The target is ammonia monooxygenase.

Target sequence: MTAFRRLSRVLAKCEEDRLFFNCPGCDMVHGISHGSGPGPRWGWNGDVDKPTFTPSVLVTWSEPSDNPGEFDDASKDVKKVCHSFVTDGRIQFLGDCTHALAGQTVGLPGLSEDYL

Starting nanobody, numbered sequentially along the chain: EVQLVESGGGLVQPGGSLRLSCAASGFLFFLYFMAWYRQAPGKGRELVAGITPNGKTYYADSVKGRFTISRDNAKNTLYLQMNSLRPEDTAVYYCAALAIYHMPGIDLPDYWGQGTLVTVSS

Here is the predicted structure of the unmutated complex.
């Protein structure tokens, strides 16, 4: 059984190689894979309280348009970007982020009990 | 193995209500954009409602104010409350999941359920 397990106030794991943290820019959890295995892999400094991941974390997705008449038109979907460096327990958002914390650096927030 | 299992469909009179559920397993539900699609006989699938991992919701114009999408990440379950049902809501309803990172666009969901039939008829 795969379990989502807290490692610290800011970091959790699932499976042997997945790490999760709460993103204050997106207000949702982001995950990265570390160690060996298929797919993209990040380096991790091994610190559960002040994690560093390399390289940057890029999360992209699309949402339907809120505008009337555009919901069913995929060419009108809104692209979302969250692009960051996580270093020593802080998250630095790059300027290409589509959320309000673009260009800012803040400490990683605590994980909500709702995710655990 | 990924599973999306819908339930709660059935026959209902116009003006009635149904609540659909979708139980998810085999993937990290809390990372996914979740959606309900429907397909009426002889028609293509259409997006009805969507919900982001953190709870932002989206609705087709035809269902706004009548349908409510919600999710419970702790229970890995997606819901659709359907009120004031009309005959044109008759369709097979599908639960769908779209990966949110490493996945630009939403042209096709990554995972689909088997569908649950909703019939609105006198």
């Amino acid at each position: 059984m795969t379990a989502f397990r807290r490692l610290s106030r800011v970091l959790a794991k699932c499976e042997e190689d997945r790490l999760f943290f709460n993103c204050p820019g997106c207000d949702m959890v982001h995950g990265i894979s570390h160690g060996s295995g298929p797919g993209p892999r990040w380096g991790w400094n091994g610190d559960v309280d002040k994690p560093t991941f390399t390289p940057s974390v890029l999360v992209t997705w699309s949402e339907p348009s809120d505008n009337p008449g555009e919901f069913d038109d995929a060419s009108k979907d809104v692209k979302k970007v969250c692009h960051s460096f996580v270093t020593d327990g802080r998250i630095q958002f790059l300027g290409d982020c589509t959320h309000a914390l673009a260009g800012q650096t803040v400490g990683l927030p605590g994980l909500s009990e709702d995710y655990l | 193995e990924v599973q999306l299992v819908e339930s709660g469909g059935g026959l209902v009179q116009p003006g009635g209500s149904l609540r659909l559920s979708c139980a998810a397993s085999g993937f990290l539900f809390f990372l996914y954009f979740m959606a309900w699609y429907r397909q009426a006989p002889g028609k293509g699938r259409e997006l009805v409602a969507g919900i982001t991992p953190n709870g932002k919701t989206y609705y087709a114009d035809s269902v706004k104010g009548r349908f409510t999408i919600s999710r419970d990440n702790a229970k890995n379950t997606l819901y659709l409350q359907m009120n004031s049902l009309r005959p044109e809501d008759t369709a097979v309803y599908y639960c769908a999941a779209l990966a949110i990172y490493h996945m630009p666009g939403i042209d096709l969901p990554d995972y689909w359920g088997q569908g649950t039939l909703v019939t609105v008829s006198s």

All structures and statements about binding here come from computation, and none from experiment.

The first mutant, L28Y/I100H/D107W, is predicted to bind far worse than the starting design. Before the edits, binder L28 in CDR1 rests against target F20 and binder I100 in CDR3 against target M28, while binder D107 has no consistent partner. The mutant cannot be placed reliably on the target, so its new contacts are unknown. Replacing two aliphatic side chains with more polar rings may disturb hydrophobic packing, but the three edits cannot be separated. The starting design remains the running best.

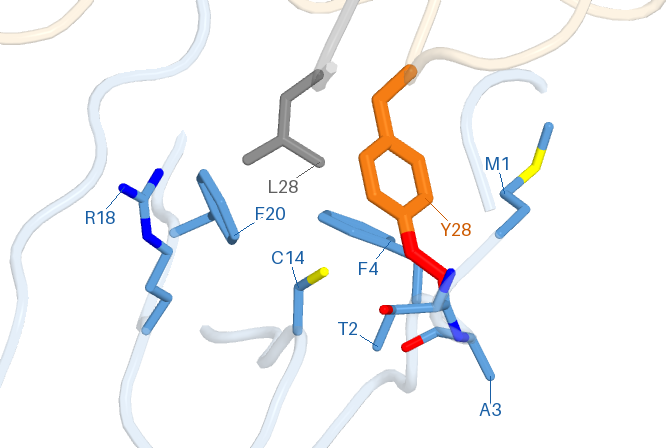
L28Y is shown with target M1, T2, A3, F4, C14, R18 and F20, with the old side chain in gray, the new one in orange and target residues in blue. Throughout, dashed lines are the polar contacts of just the one model drawn; the text follows the consensus of the predictions, so the two can differ.

H102K, in CDR3, also makes predicted binding much worse. The original histidine lightly contacts target W42, L58 and T60, and the lysine mutant has no dependable binding geometry. Such marginal contacts do not explain so large a loss, and the edit is dropped.

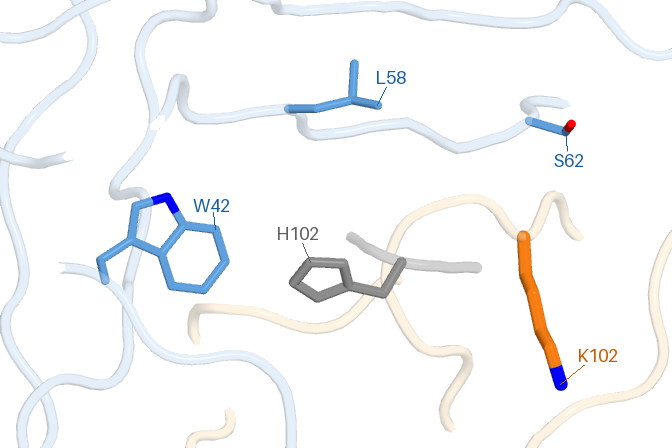
H102K is shown near target W42, L58 and S62, with the mutant laid onto the earlier design's pose.

With T52A, the nanobody is predicted to bind worse. Binder T52 lies in CDR2, just within reach of target E63. Alanine removes a hydroxyl and a methyl group, which may help shape the loop beside this glutamate, but the mutant's placement is too uncertain to confirm that. Threonine stays.

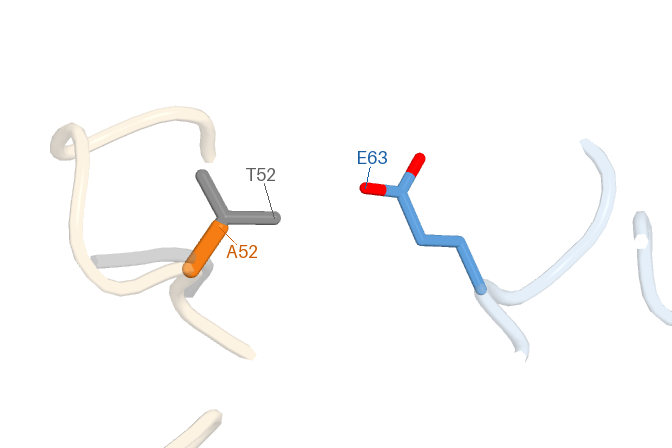
T52A is shown beside target E63.

Predicted binding is far worse for F30G/K56Y/Y59F. In the running best, binder F30 in CDR1 sits against a hydrophobic group formed by target F4, F20, V29 and Y115. In CDR2, K56 forms a salt bridge with target E63, although it also lies near the like charge of target K80, and Y59 grazes target F71. No reliable complex emerges for the mutant. Losing the F30 ring and losing the salt bridge are both plausible causes, but neither is isolated, and the edits are discarded.

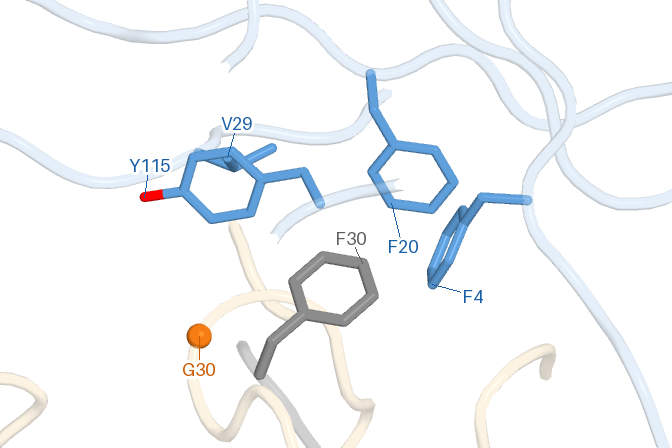
F30G is shown with target F4, F20, V29 and Y115.

The Y101F mutant is predicted to bind worse. This CDR3 tyrosine makes only glancing contact with target V59 and T60, and phenylalanine makes similarly light contact with target L58 and V59. The only chemical difference is the hydroxyl, which suggests that it contributes, though the contacts do not show how. Y101 is retained.

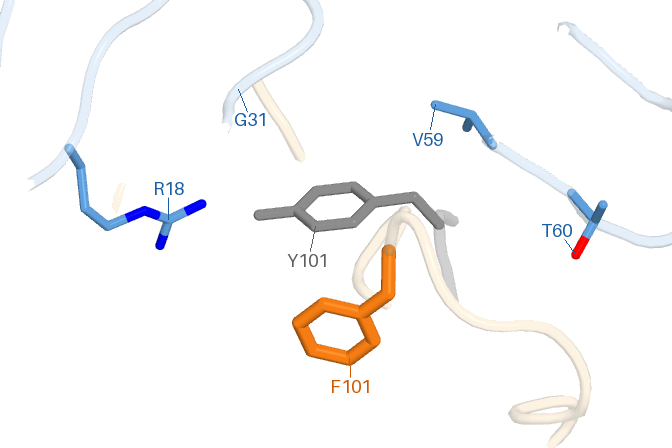
Y101F is shown with target R18, G31, V59 and T60.

T52H/G105Y/I106T likewise gives worse predicted binding. Binder T52 is at the edge of target E63, and neither G105 nor I106 in CDR3 holds a stable contact in the starting complex. The mutant has no trustworthy pose. Larger side chains at 52 and 105 could alter the loop conformations, but the cause is unresolved, and the starting design is still the running best.

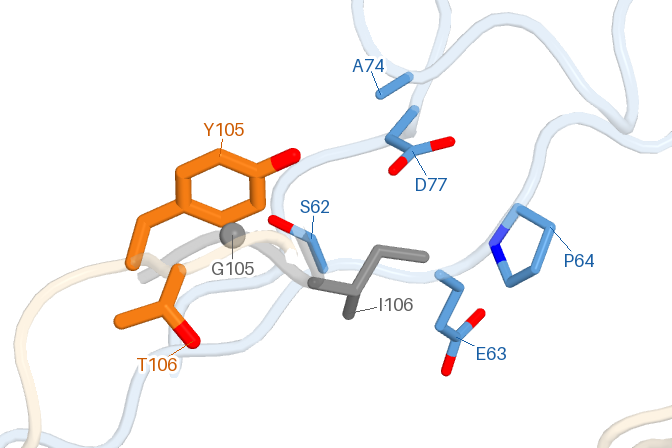
G105Y/I106T is shown near target S62, E63, P64, A74 and D77, with the mutant laid onto the earlier design's pose.

P104E is predicted to bind far better. Proline at this CDR3 position has no lasting contact with the target, whereas glutamate lies against target W42. The effect spreads beyond the edited residue: binder M103 now meets target V59, and binder L28 reaches target M1 and A3. In this complex, binder H102 also forms a backbone-to-backbone hydrogen bond with target T60.

Proline restricts the backbone and lacks an amide hydrogen, so replacing it may help CDR3 settle along the target strand that carries V59 and T60. The glutamate forms no salt bridge, but it could lay its methylene groups on the tryptophan while leaving its charge exposed to water. This mutant becomes the running best.

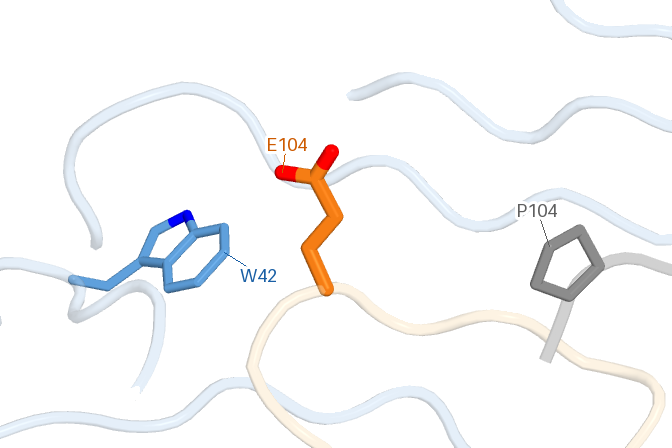
P104E is shown with target W42, with the old binder laid onto the new pose.

Adding Y58F/Y59L/H102K makes predicted binding better again. At binder position 58 in CDR2, phenylalanine gives up the tyrosine's hydrogen bond to target E63 but stays against target E63 and P64. Binder L59 only brushes target F71, as the tyrosine did. Binder K102 keeps the backbone hydrogen bond with target T60 and loses the histidine's packing against that residue.

No new contact accounts for the gain, and this mutant alone cannot assign it to one edit. It does show that H102K, strongly unfavorable in the starting design, is acceptable alongside E104 and the two CDR2 edits. All three edits are carried forward with P104E as the running best.

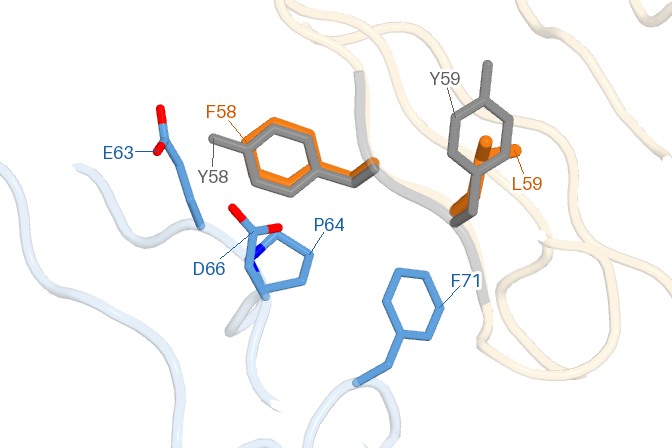
Y58F/Y59L is shown with target E63, P64, D66 and F71.

L28F/F58Y/E104P is predicted to bind far worse. In the running best, binder L28 lies against target M1, T2 and F4, binder F58 against target E63 and P64, and binder E104 against target P40 and W42. The mutant cannot be positioned with confidence. Given the effect of P104E, the return of proline is a likely contributor, although the other two edits may also matter. None is kept.

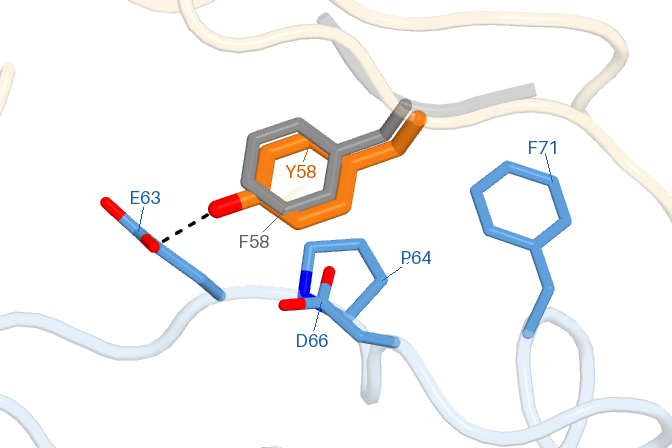
F58Y is shown with target E63, P64, D66 and F71.

The reversion L59Y leaves predicted binding essentially unchanged. Either side chain only skims target F71, consistent with a position that contributes little to the interface. The earlier gain from Y58F/Y59L/H102K therefore probably comes from Y58F, H102K or the two together. The running best keeps L59.

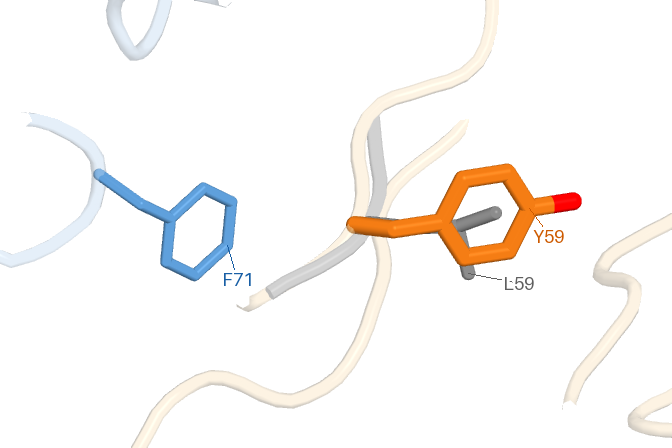
L59Y is shown beside target F71.

On its own, E104P makes predicted binding far worse. The contacts with target P40 and W42 disappear, and the nanobody shifts on the target. Binder Y101 leaves target M28 and W61, and binder K102 loses its backbone hydrogen bond with target T60. A new contact between binder N54 and target M28 does not compensate. Position 104 thus appears to govern how the neighboring stretch of CDR3 is seated, and proline alone could account for the large loss with L28F/F58Y/E104P. E104 stays.

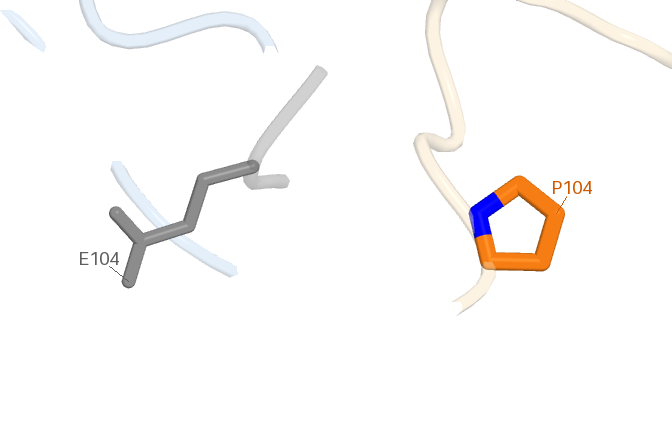
E104P is shown with the old binder laid onto the new pose and no target residue close enough to be drawn.

The G26M/I100W/Y101R mutant is predicted to bind much worse. In CDR1, methionine loses the faint contact that G26 has with target T2. In CDR3, I100 rests on target W61, whereas tryptophan lies against target S62 and P64 and hydrogen-bonds to the S62 backbone. Arginine at 101 preserves the tyrosine's contacts with target M28 and W61, adds target V59 and hydrogen-bonds to the backbone of target V29.

Elsewhere, binder F33 meets target W61, binder N54 meets target M28, and the backbone of binder E104 pairs with that of target L58. These added contacts do not explain the loss. Partly burying a charge or accommodating a bulky ring may cost more than they return. The running best is unchanged.

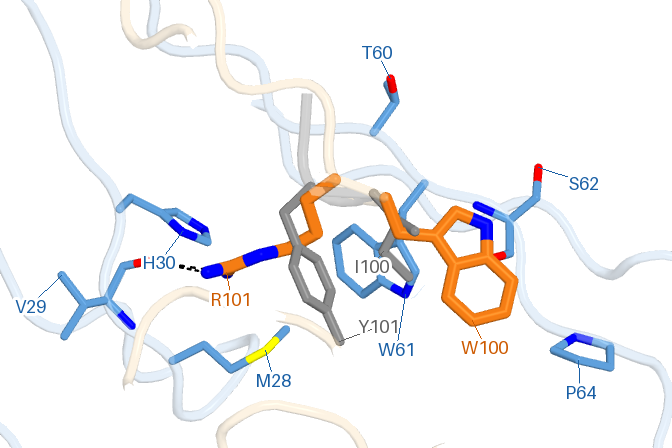
I100W/Y101R is shown with target M28, V29, H30, T60, W61, S62 and P64.

For F30A/N54Q/F58T, predicted binding is again far worse. Each edit alters an established contact: binder F30 with target F4, V29 and Y115, binder N54 with target D27 and, by a hydrogen bond, the C26 backbone, and binder F58 with target E63 and P64. The mutant yields no credible pose. Removing two aromatic rings and lengthening a hydrogen-bonding side chain could weaken CDR1 and CDR2 together, but the share of each edit is unknown. All three are dropped.

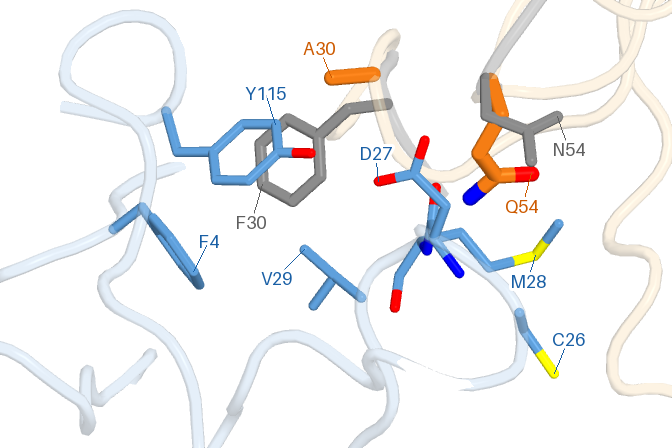
F30A/N54Q is shown with target F4, C26, D27, M28, V29 and Y115, with the mutant laid onto the earlier design's pose.

F58H is predicted to bind far worse. Histidine keeps the phenylalanine's contacts with target E63 and P64, adds target F71 and hydrogen-bonds to the P64 backbone, so the contacts alone give no reason for the loss. Since both tyrosine and phenylalanine are accommodated here, the site may prefer a larger, less polar six-membered ring. One hydrogen bond may not repay the cost of taking imidazole out of water. F58 is retained.

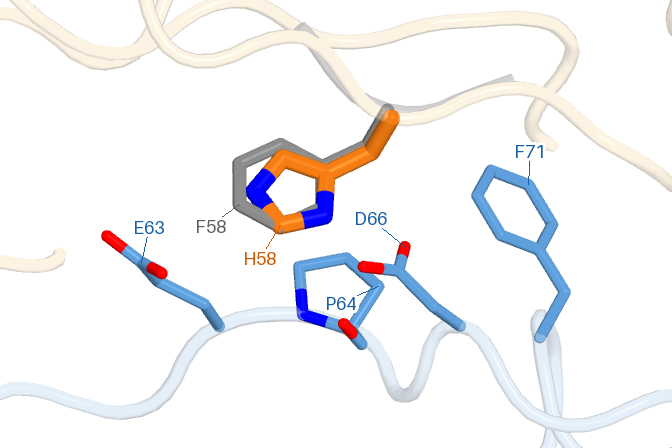
F58H is shown with target E63, P64, D66 and F71.

With Y101Q, predicted binding is worse. In the running best, the tyrosine lies against target M28 and W61. Glutamine keeps M28, exchanges W61 for V59, and forms hydrogen bonds to target H30 and the V29 backbone, while binder N54 gains contact with target M28. The new polar bonds apparently do not replace the ring's packing on W61. Together with Y101F in the starting design, this suggests that both ring and hydroxyl are useful, and tyrosine stays.

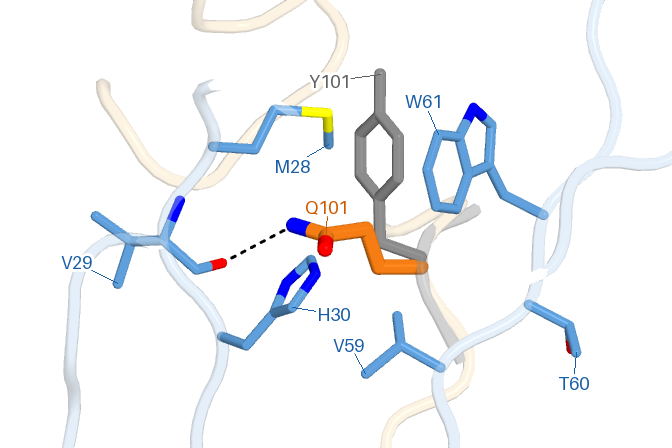
Y101Q is shown with target M28, V29, H30, V59, T60 and W61.

E104L gives much worse predicted binding. Leucine contacts target P64 instead of P40 and W42. As with proline, binder Y101 loses target M28 and W61, and the backbone bond between binder K102 and target T60 breaks. Binder F33 gains target W61 and binder N54 hydrogen-bonds to the backbone of target D27, without offsetting the loss.

The benefit of E104 is therefore unlikely to come solely from removing proline. A hydrophobic side chain may draw the loop toward a different surface, whereas glutamate supports the arrangement beside target W42. The edit is not kept.

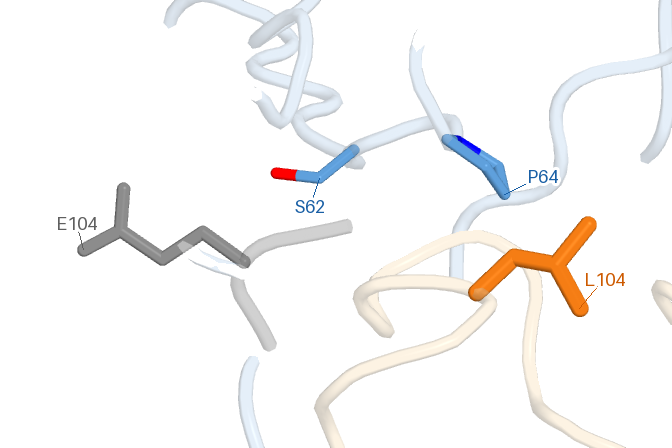
E104L is shown with target S62 and P64, with the old binder laid onto the new pose.

L28P/I100N/L108D is predicted to bind far worse. Binder position 28 moves from target M1, T2 and F4 to target C14. Binder position 100 trades its packing on target W61 for a hydrogen bond to the V29 backbone, and aspartate at 108 in CDR3 loses the leucine's contact with target M1.

The nanobody also changes position. Binder Y101 leaves target M28 and W61 for R18, while binder N54 switches its hydrogen bond from the backbone of target C26 to that of D27 and picks up M28. The combined loss of aliphatic packing probably drives this rearrangement, although no single edit can be blamed. The running best stands.

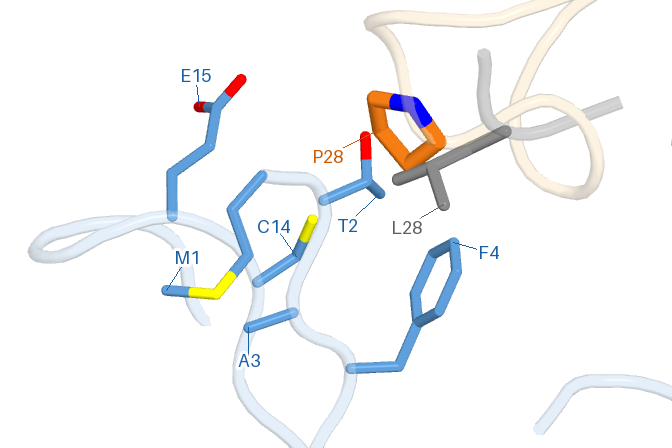
L28P is shown with target M1, T2, A3, F4, C14 and E15.

Predicted binding is also far worse for F30L/L31T/L59P. Binder F30 covers target F4, V29 and Y115, its neighbor L31 covers target F20 and V29, and binder L59 lies at the margin of target F71. The mutant's position on the target is uncertain. Smaller or more polar CDR1 side chains may cover the hydrophobic patch poorly, and proline could distort the backbone at 59 even though leucine and tyrosine are interchangeable there. These effects cannot be separated, and the edits are discarded.

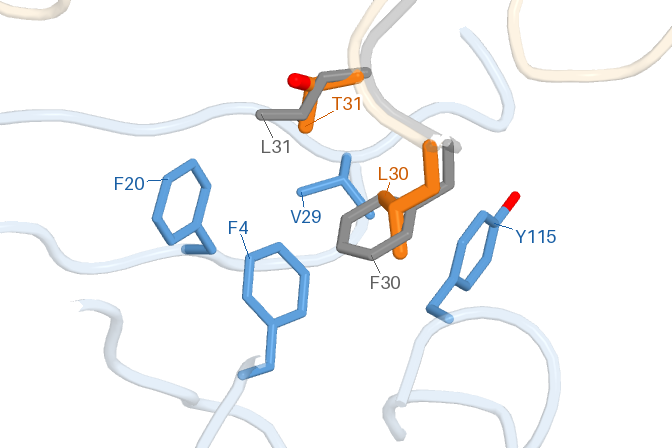
F30L/L31T is shown with target F4, F20, V29 and Y115.

The best design overall is Y58F/Y59L/H102K/P104E. It is predicted to bind far better than the starting nanobody, and its interface is modelled with confidence.

Final sequence: EVQLVESGGGLVQPGGSLRLSCAASGFLFFLYFMAWYRQAPGKGRELVAGITPNGKTFLADSVKGRFTISRDNAKNTLYLQMNSLRPEDTAVYYCAALAIYKMEGIDLPDYWGQGTLVTVSS

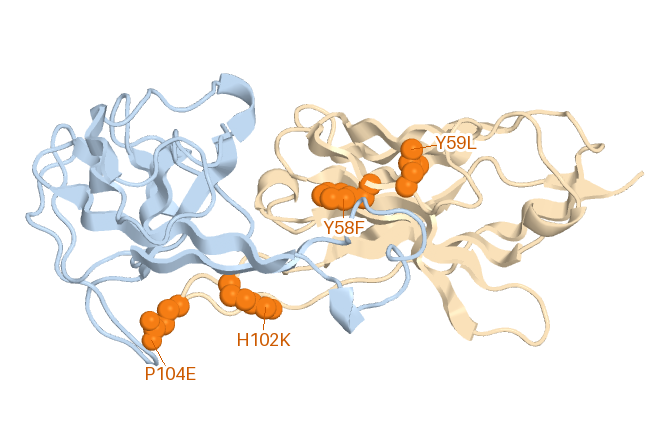
The whole final complex is shown with the target in pale blue, the binder in pale orange and the side chains that differ from the start as orange spheres.

Against this target, the predictions favor a CDR3 that lies along the strand containing target V59, T60 and W61. The clearest preference is for glutamate at binder 104, against target P40 and W42. With it, binder I100 and Y101 rest on target W61, the backbone at binder 102 pairs with target T60, and binder M103 meets target H30 and V59. Tyrosine is preferred to phenylalanine or glutamine at 101, and lysine at 102 is supported only in designs carrying E104. Further along the modelled loop, G105 makes a backbone hydrogen bond to target S33, I106 contacts target R18, F20, G31 and I32, and L108 contacts target M1.

Outside CDR3, the predictions favor phenylalanine at binder 58, against target E63 and P64, with tyrosine also accommodated. They support keeping hydrophobic L28, F30 and L31 over the target's N-terminal residues and F20, V29 and Y115, as well as N54 at the backbone of target C26 and K56 opposite target E63, although evidence for these positions comes only from combined edits. Binder 59 accepts leucine or tyrosine. The framework contacts of L47 and A60 with target F71, and of D61 with target G69, remain untested.

The predictions argue against proline or leucine at 104, histidine at 58, alanine at 52, and combinations that shrink the hydrophobic contact residues or make them polar. Extra hydrogen bonds or contacts are not expected to help when they come at the expense of aromatic packing or the seating of CDR3.